Q: What is the target, and where does the binder sit on it?

A: It is an SMI1/KNR4 family protein from Bacteroidota. The site consists mostly of loops, with some helix and strand, and mixes aromatic, basic and acidic side chains. All structures and binding changes here are computed, not measured.

Q: The target sequence is: MSVDFESIFQHVIPMEGFGRKWRFTEENYDMLPGQDLEQLKPLDQEAAEFLNDYISTAGLHHDVPFTKGFFKTTDHIRISDGNEKEIKKWLYQRGLPFDKPVFLSWDQTDAMIVPWNLVVKYFDSFYYGVSDDLTIMDQSLNWAVLFFHENQIYFGSNTDF

The starting design, a 63-residue helical minibinder, is: GKLTLFLHMLAEISRKLAQQLGDAARKYESGEITEEEYRQQVRDAFDDFFTQFAGLVALLLKQ

Folding the sequences together gives this model.
């Protein structure tokens, strides 16, 4: 496997090849407007495995949500009925640059590159709170978001944003 | 509908369970982890799966 962070953008595939494409493209679900959909960059399995291994080797998730001491600060918000605006505001307040490409890793098979503002805008298209585990990060691992299957969203950071 | 959503989600968590079990087995066979660590990783994978499955069933039944 020769995937690294310098080459990972070469592993973008069409949405049609993405295992979770139904979440974004089917008429009976959260179908995104075309210009937003075009900004989602699904990754092939080699890149998904690379990101999964990177997270594992760094030791990010030895504890839920994050290994004790991995981050200087942590915070969280609980998903409940009707609090979507509150969740989006909380995500926005994490301070990440709006256009920053971030890595989304669901498992060894499925990963995506998404601009942070679209994660904020469409968080509930990427994450179903009763069943998904989704780690969001960049190469630095100086911060991470965990969307956790118990309706909890966690943020950890080693920097003040 | 809700049934189609449930089935999509069930397929996804089932695939993740299979990945986790295969990963644990590979690590044990290679000597990377001990038998106790292997057993714990298997228990953790099933615990997560059943928590997720219970959540999906509850979501399906709430209408």
């Amino acid at each position: 496997m020769s995937v690294d962070f310098e080459s990972i953008f070469q592993h973008v595939i069409p949405m049609e090849g993405f295992g979770r494409k139904w979440r974004f493209t089917e008429e009976n679900y959260d179908m995104l407007p075309g210009q937003d959909l075009e900004q989602l960059k699904p990754l092939d399995q080699e890149a998904a495995e690379f990101l999964n291994d990177y997270i594992s080797t760094a030791g990010l998730h030895h504890d839920v949500p994050f290994t004790k001491g991995f981050f200087k600060t942590t915070d969280h918000i609980r998903i409940s009925d009707g609090n979507e605006k509150e969740i989006k505001k909380w995500l926005y307040q994490r301070g990440l640059p709006f256009d920053k490409p971030v890595f989304l890793s669901w498992d060894q098979t499925d990963a995506m590159i998404v601009p942070w503002n679209l994660v904020v805008k469409y968080f509930d298209s990427f994450y179903y709170g009763v069943s998904d585990d989704l780690t969001i990060m960049d190469q630095s691992l100086n911060w991470a978001v965990l969307f956790f299957h118990e309706n909890q969203i966690y943020f950890g950071s080693n920097t003040d944003f | 509908g809700k049934l189609t959503l449930f089935l999509h989600m069930l397929a996804e968590i089932s695939r993740k369970l299979a990945q986790q079990l295969g990963d644990a087995a590979r690590k044990y066979e290679s000597g990377e982890i001990t038998e106790e660590e292997y057993r714990q990783q298997v228990r953790d994978a099933f615990d997560d799966f059943f928590t997720q499955f219970a959540g999906l069933v509850a979501l399906l039944l709430k209408q």

The first trial is Arg15Gln. In binder helix 1, Arg15 forms salt bridges with target Asp107 and Asp110, though it lies near the target's positive Arg20. Is the mutation likely to strengthen binding?

A: No, it probably weakens it, so the starting design remains the current lead. The variant has no reliable predicted placement. Losing the salt bridges presumably costs more than easing the repulsion saves.

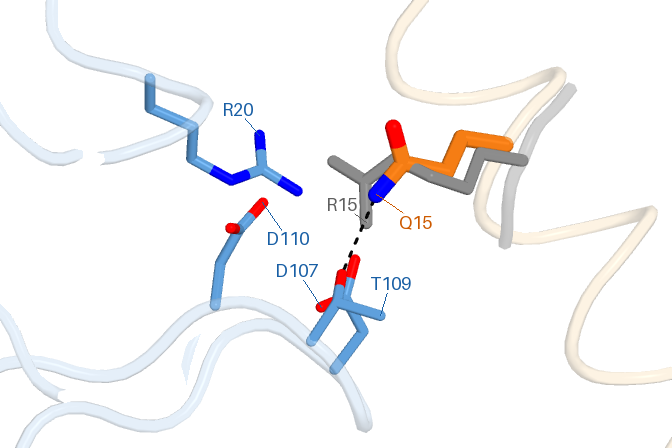
Arg15Gln near target Arg20, Asp107 and Asp110, with the old side chain gray, the new one orange and target residues blue. Only one of the repeated predictions is pictured each time, with dashes for its possible hydrogen bonds; a bond that most other predictions lack is treated as absent in the text.

Q: His8Leu+Gln52Arg changes both helices. Binder His8 rests on target Trp22, while Gln52, in helix 2, touches target Ser131 and His149 and hydrogen-bonds to the Ser131 backbone. Does its predicted binding make it worth synthesizing?

A: No, it probably binds far worse. Its position on the target is uncertain, and neither mutation can be blamed separately.

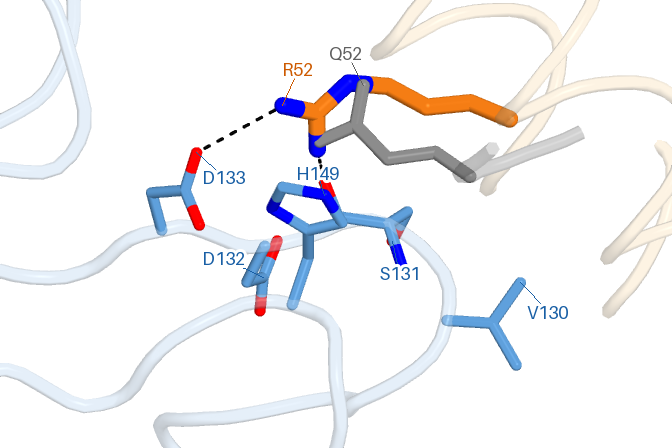
Gln52Arg beside target Ser131, Asp133 and His149.

Q: Met9Tyr+Asp23Thr alters helix 1, where Met9 lies against target Trp22 and Tyr128, and Asp23 grazes target Gln108. Is it expected to keep, gain or lose binding?

A: It is likely to lose a great deal, and no dependable complex emerges. A rigid tyrosine ring may crowd the target's aromatic residues, but the pair does not isolate that effect.

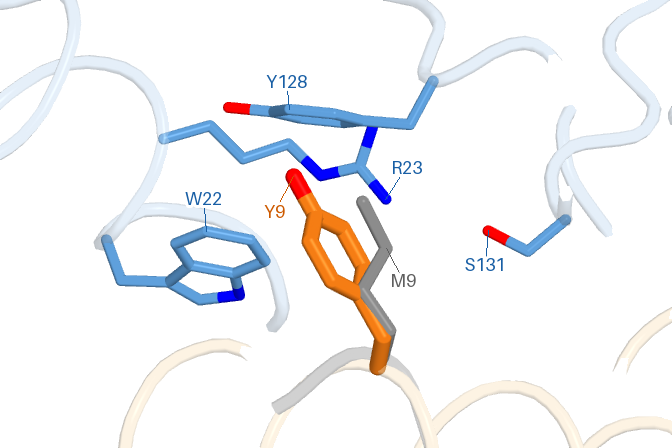
Met9Tyr laid onto the earlier design's pose, near target Trp22 and Tyr128.

Q: Gln19Tyr replaces a helix 1 glutamine that contacts target Asp107 and Gln108 and hydrogen-bonds to Thr109 and the Gln108 backbone. Is this variant predicted to be the better binder?

A: Yes, predicted better, and it becomes the current lead. Tyr19 lies against target Gln45, Gln108 and Thr109 and hydrogen-bonds to Glu49. The ring's broad face and far-reaching hydroxyl probably outweigh losses elsewhere, including the salt bridge from binder Lys16 to target Asp133.

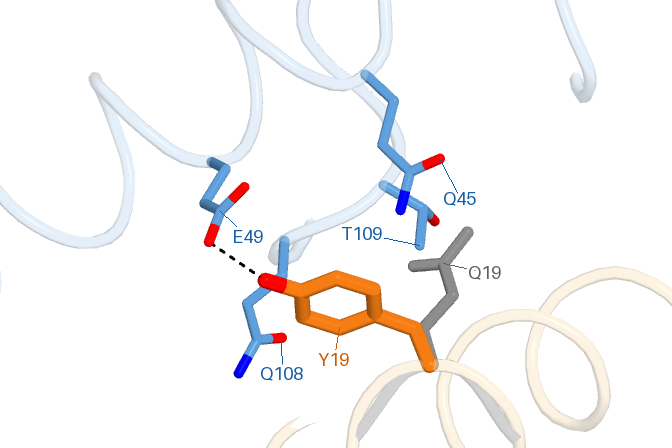
Gln19Tyr with the old binder laid onto the new pose, among target Gln45, Glu49, Gln108 and Thr109.

Q: In Leu5Lys+Leu60Phe, helix 1 Leu5 nestles against target Trp22, Tyr29 and Tyr128, with a backbone hydrogen bond to Tyr29. Leu60, in helix 2, makes no lasting target contact. Is the pair likely to strengthen binding?

A: No, it probably weakens it. Lys5 keeps the same partners and Phe60 stays unengaged, so these contacts do not explain the loss. Placing a charge among aromatic rings is one possible cost.

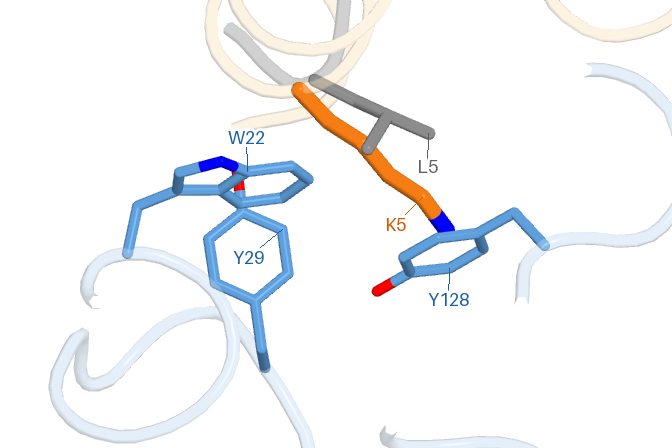
Leu5Lys against target Trp22, Tyr29 and Tyr128.

Q: Next is Met9Leu+Glu12Trp. Binder Met9 now touches target Trp22, Tyr128 and Val130. Glu12, also in helix 1, forms salt bridges with target Arg20 and Arg23 and a hydrogen bond with Trp22. Is tighter binding predicted, making this one worth synthesizing?

A: No, it probably binds far worse, and its placement is unresolved. Tryptophan cannot supply the negative charge those arginines pair with, a plausible cause, although Leu9 may contribute.

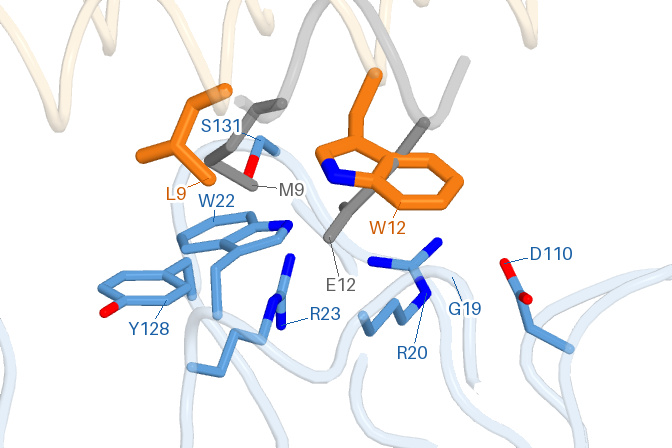
Met9Leu+Glu12Trp near target Arg20, Trp22, Arg23 and Tyr128.

Q: Glu12Pro changes only that arginine-pairing glutamate. Should I expect binding to hold, rise or fall?

A: It is likely to fall steeply, with no trustworthy bound arrangement. Proline removes the carboxylate and lacks the backbone NH that a helix uses for hydrogen bonding, so both charge pairing and helix shape may suffer.

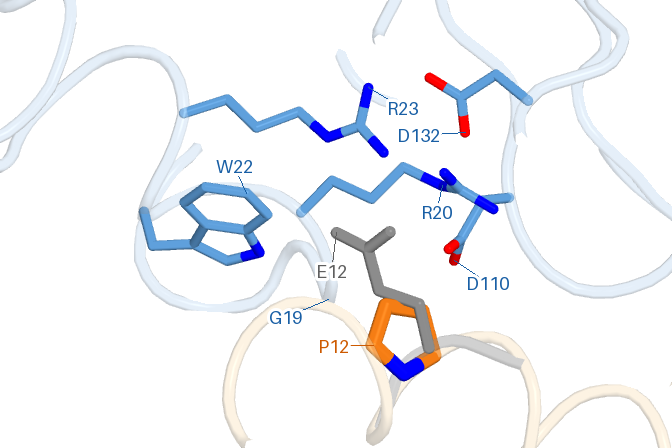
Glu12Pro laid onto the earlier design's pose, near target Arg20, Trp22 and Arg23.

Q: Met9His replaces the methionine lying against target Trp22, Tyr128 and Val130. Is it predicted to bind better?

A: No, predicted worse. His9 still meets target Trp22 and Tyr128 and adds hydrogen bonds to Arg23 and Tyr29. However, the binder shifts, and its Thr4, Leu5 and His8 each lose an interaction with target Tyr29. The new bonds seem to come at the expense of the surrounding fit.

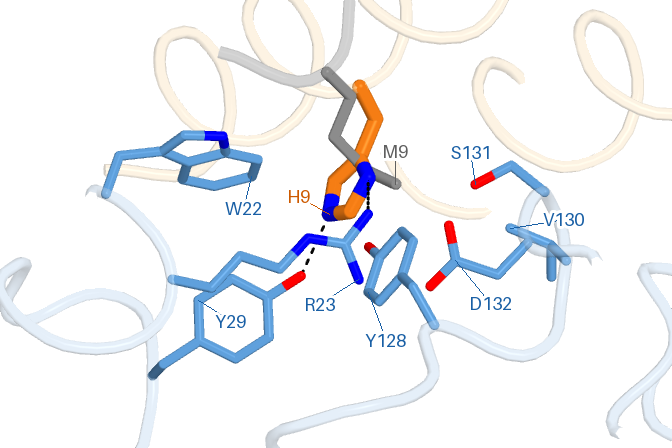
Met9His among target Trp22, Arg23, Tyr29 and Tyr128.

Q: His8Tyr enlarges a helix 1 ring that sits against target Trp22 and Tyr29. Is that likely to strengthen binding?

A: No, it probably weakens it greatly. With no credible docking to inspect, the reason is tentative: tyrosine may be too large for the space beside those rings.

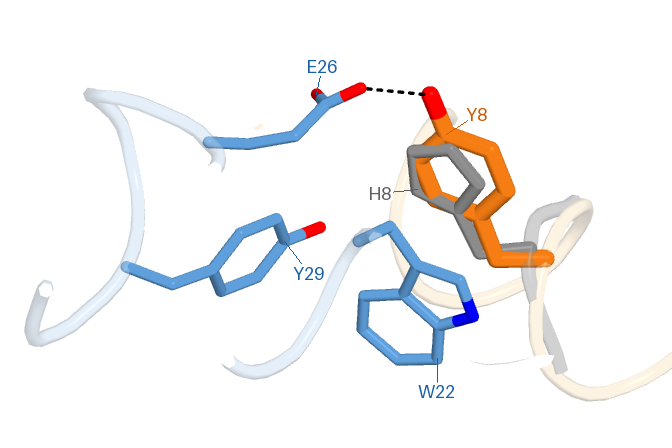
His8Tyr beside target Trp22, Glu26 and Tyr29.

Q: Tyr19Ser+Gln52Asp replaces the tyrosine bonded to target Glu49 and the glutamine bonded to the target's Ser131 backbone. Is it worth synthesizing, judging by its predicted affinity?

A: No, it probably binds far worse, and its contacts cannot be assigned. Serine is likely too short to replace the ring, and aspartate may be repelled by target Asp132 and Asp133. Either could dominate.

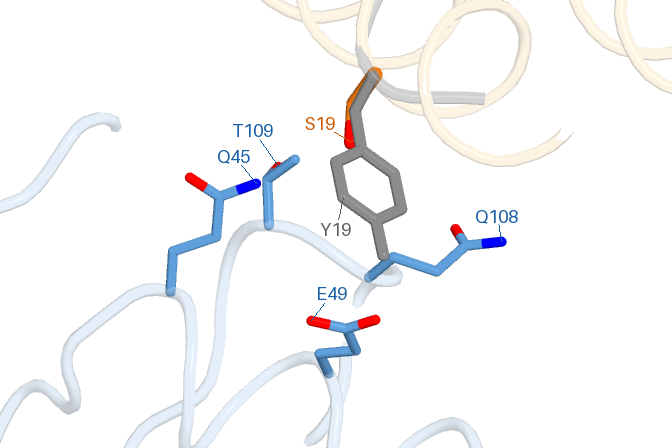
Tyr19Ser laid onto the earlier design's pose, near target Gln45, Glu49, Gln108 and Thr109.

Q: Met9Gln+Glu12Asp changes the methionine beside target Trp22, Tyr128 and Val130 and the acid paired with target Arg20 and Arg23. Is it expected to keep, gain or lose binding?

A: It is likely to gain a great deal, and becomes the current lead, retaining Tyr19. Gln9 touches target Trp22 and hydrogen-bonds to Ser131 and the Gly129 backbone. Asp12 keeps both salt bridges and the hydrogen bond to target Trp22. Binder Ile13, Arg15 and Leu56 also gain contacts. An amide that satisfies the loop and a shorter acid may seat the binder more snugly, but the credit belongs to the pair.

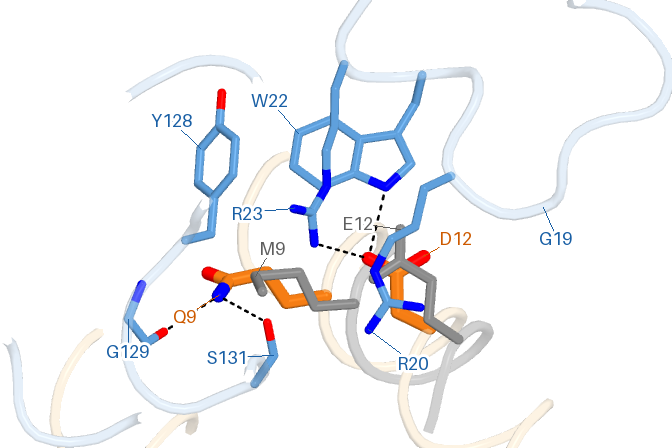
Met9Gln+Glu12Asp with target Arg20, Trp22, Arg23, Gly129 and Ser131.

Q: Consider Ile13Ser+Arg15Gln in helix 1. Ile13 touches target Ser131, while Arg15 pairs with target Asp110 and hydrogen-bonds to the Gly19 backbone. Is this predicted to be the better binder?

A: No, predicted far worse, without a well-defined complex. Arg15Gln alone was already unfavorable in the starting design, so the lost charge probably matters. Shrinking Ile13 may add to the cost.

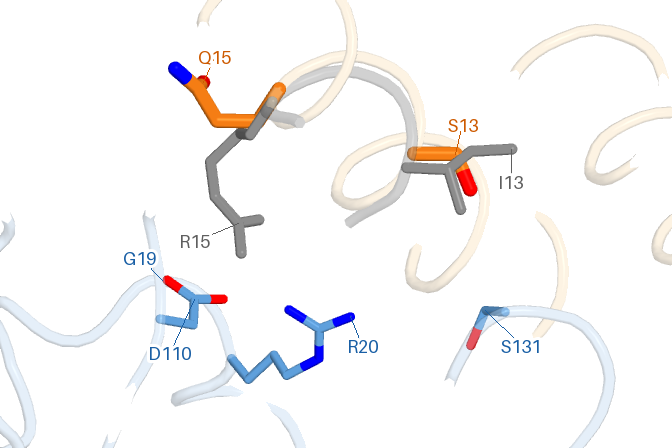
Ile13Ser+Arg15Gln laid onto the earlier design's pose, near target Gly19, Asp110 and Ser131.

Q: Asp12Trp+Leu59Met replaces the acid bridging target Arg20 and Arg23 and a helix 2 leucine touching target Val130. Is the pair predicted to strengthen binding?

A: No, binding is expected to be much weaker, and the binder cannot be placed with confidence. As in the earlier pair containing Trp12, exchanging the acid for a bulky ring is the natural suspect, though Met59 is not tested alone.

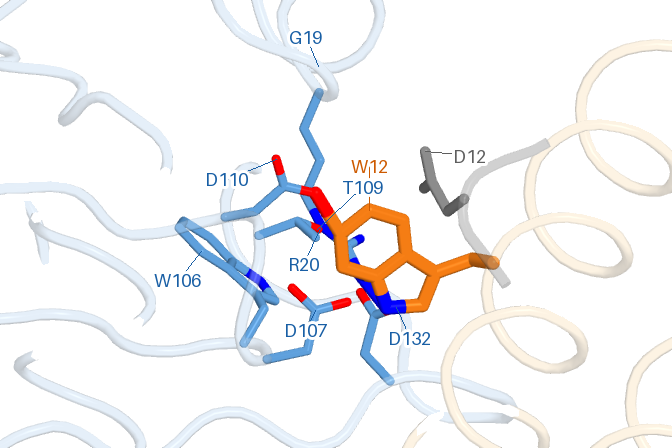
Asp12Trp near target Arg20, Trp106, Asp107 and Asp110.

Q: Tyr19Gln restores the starting residue where tyrosine contacts target Gln45, Glu49, Gln108 and Thr109. Is it expected to bind more tightly, and so worth making?

A: No, it probably binds far worse. Gln19 returns to target Asp107, Gln108 and Thr109 but misses Glu49. Farther along the helix, binder Gln9 and Asp12 lose interactions with target Trp22, suggesting that the tyrosine helps position the whole helix.

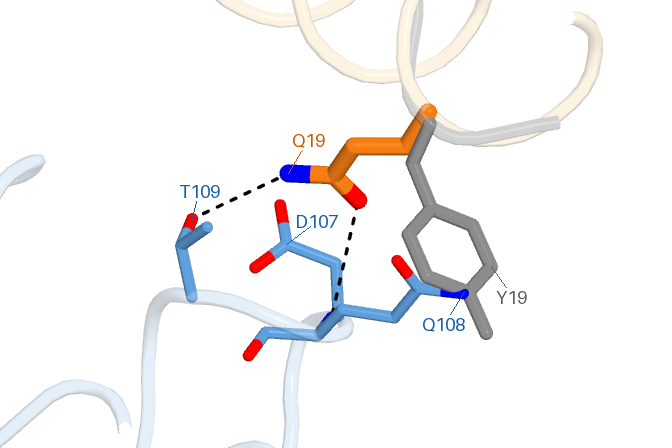
Tyr19Gln with the old binder laid onto the new pose, beside target Asp107, Gln108 and Thr109.

Q: Asp12Arg reverses the charge of a residue that pairs with target Arg20 and Arg23 but also lies near target Asp132. Is binding expected to hold, improve or decline?

A: It is likely to decline sharply, leaving no convincing bound structure. Repulsion from the target's arginines probably overwhelms any attraction to its Asp132.

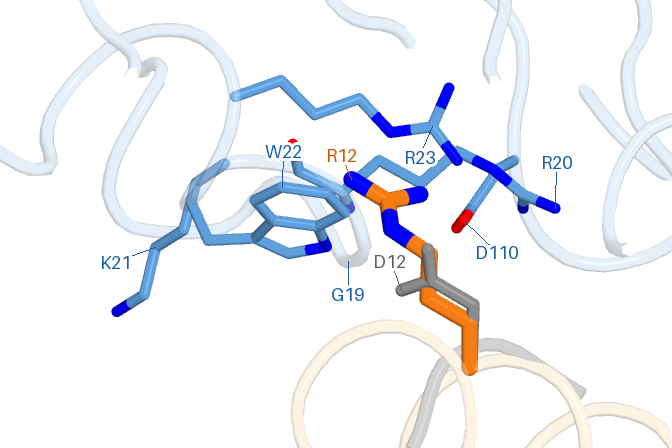
Asp12Arg laid onto the earlier design's pose, near target Arg20, Trp22 and Arg23.

Q: Gln52Lys changes a helix 2 residue that, in the current lead, only brushes target Val130 and Ser131. Is the variant predicted to bind better?

A: Yes, predicted better, and it is carried forward as the current lead. Lys52 lies along target Ser131 and His149 and forms a salt bridge with Asp133. A positive tip appears to suit this acidic loop, even though binder Asp48 now also sits near that aspartate.

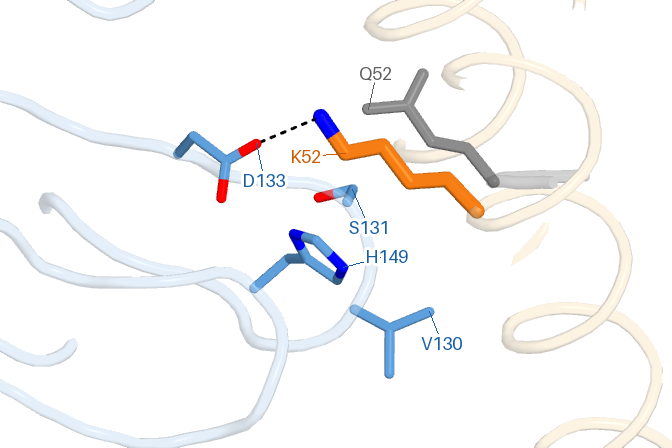
Gln52Lys beside target Ser131, Asp133 and His149.

Q: Lys52Met puts an uncharged chain of similar length where lysine pairs with target Asp133. Is it likely to strengthen binding?

A: No, it probably weakens it. Met52 keeps the contacts with target Ser131 and His149 but lacks the salt bridge, which points to charge as lysine's advantage.

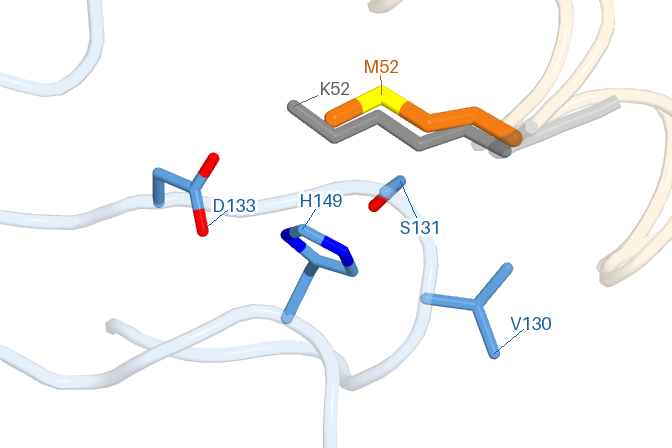
Lys52Met beside target Ser131, Asp133 and His149.

Q: Arg15His replaces the arginine that engages target Gly19 and Asp110. Is it worth synthesizing if I am choosing by predicted binding strength?

A: No, it probably binds far worse, and how it would sit is unclear. Histidine is shorter and mostly neutral, so, like glutamine, it presumably cannot maintain the salt bridge.

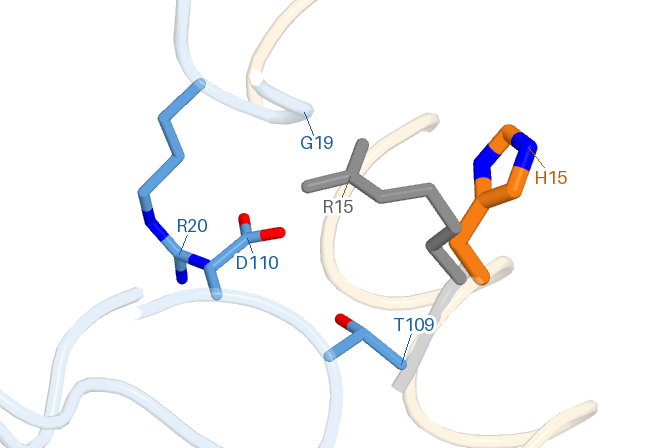
Arg15His laid onto the earlier design's pose, near target Gly19, Arg20 and Asp110.

Q: Ile13Tyr puts a ring where isoleucine meets target Ser131. Is it expected to keep, gain or lose binding?

A: It is likely to lose heavily. No reliable interface is predicted, but the ring may be too bulky to fit against that target loop.

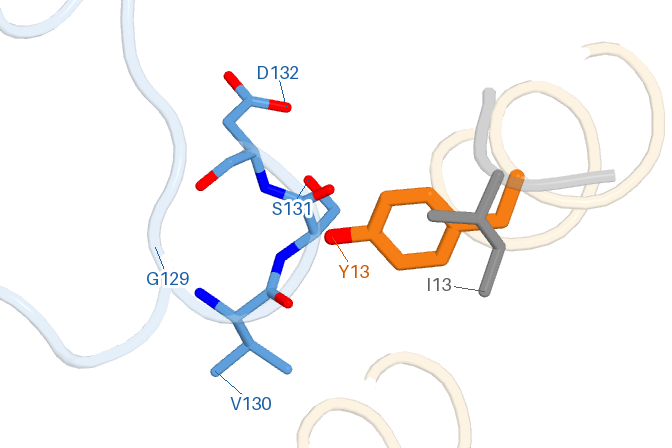
Ile13Tyr laid onto the earlier design's pose, near target Val130, Ser131 and Asp132.

Q: Which design comes out best overall?

A: The one carrying Met9Gln+Glu12Asp+Gln19Tyr+Gln52Lys. It is predicted to bind far better than the start, with a confidently modelled interface.

Its sequence is: GKLTLFLHQLADISRKLAYQLGDAARKYESGEITEEEYRQQVRDAFDDFFTKFAGLVALLLKQ

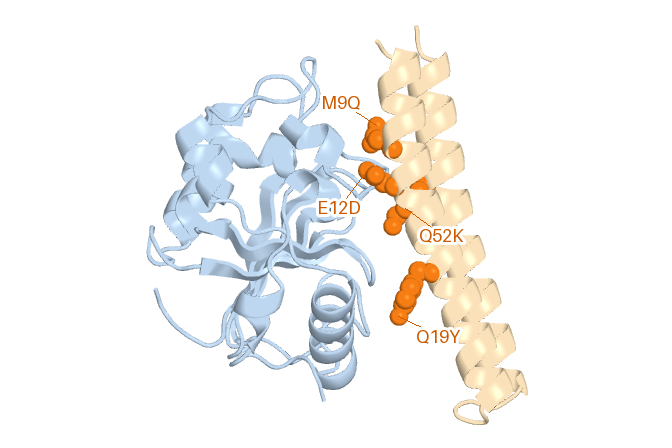
The whole final complex, with the target pale blue, the binder pale orange and side chains that differ from the start as orange spheres.

Q: What does this target want from a binder?

A: The predictions favor an interface carried mainly by helix 1. They favor an acid at binder position 12, facing target Arg20, Arg23 and Trp22, with the best result from aspartate combined with a glutamine at position 9 that hydrogen-bonds to target Gly129 and Ser131. They also favor arginine at 15 to reach target Asp110, and tyrosine at 19 to cover target Gln108 and Thr109 while bonding to Glu49.

On helix 2, the preference is for lysine at 52, opposite target Asp133. Positive charge there is no guarantee, since arginine fared badly when combined with His8Leu. Supporting contacts come from binder Leu5 and His8 around target Trp22, binder Ile13 on target Ser131, and binder Leu56 and Leu59 on target Val130.

The predictions argue against removing the charges at binder positions 12, 15 and 52, giving up the ring at 19, or introducing tyrosine at 8 or 13 or histidine at 9. Lysine at 5, tyrosine or leucine at 9 and aspartate at 52 also look unpromising, though each appears only alongside another mutation.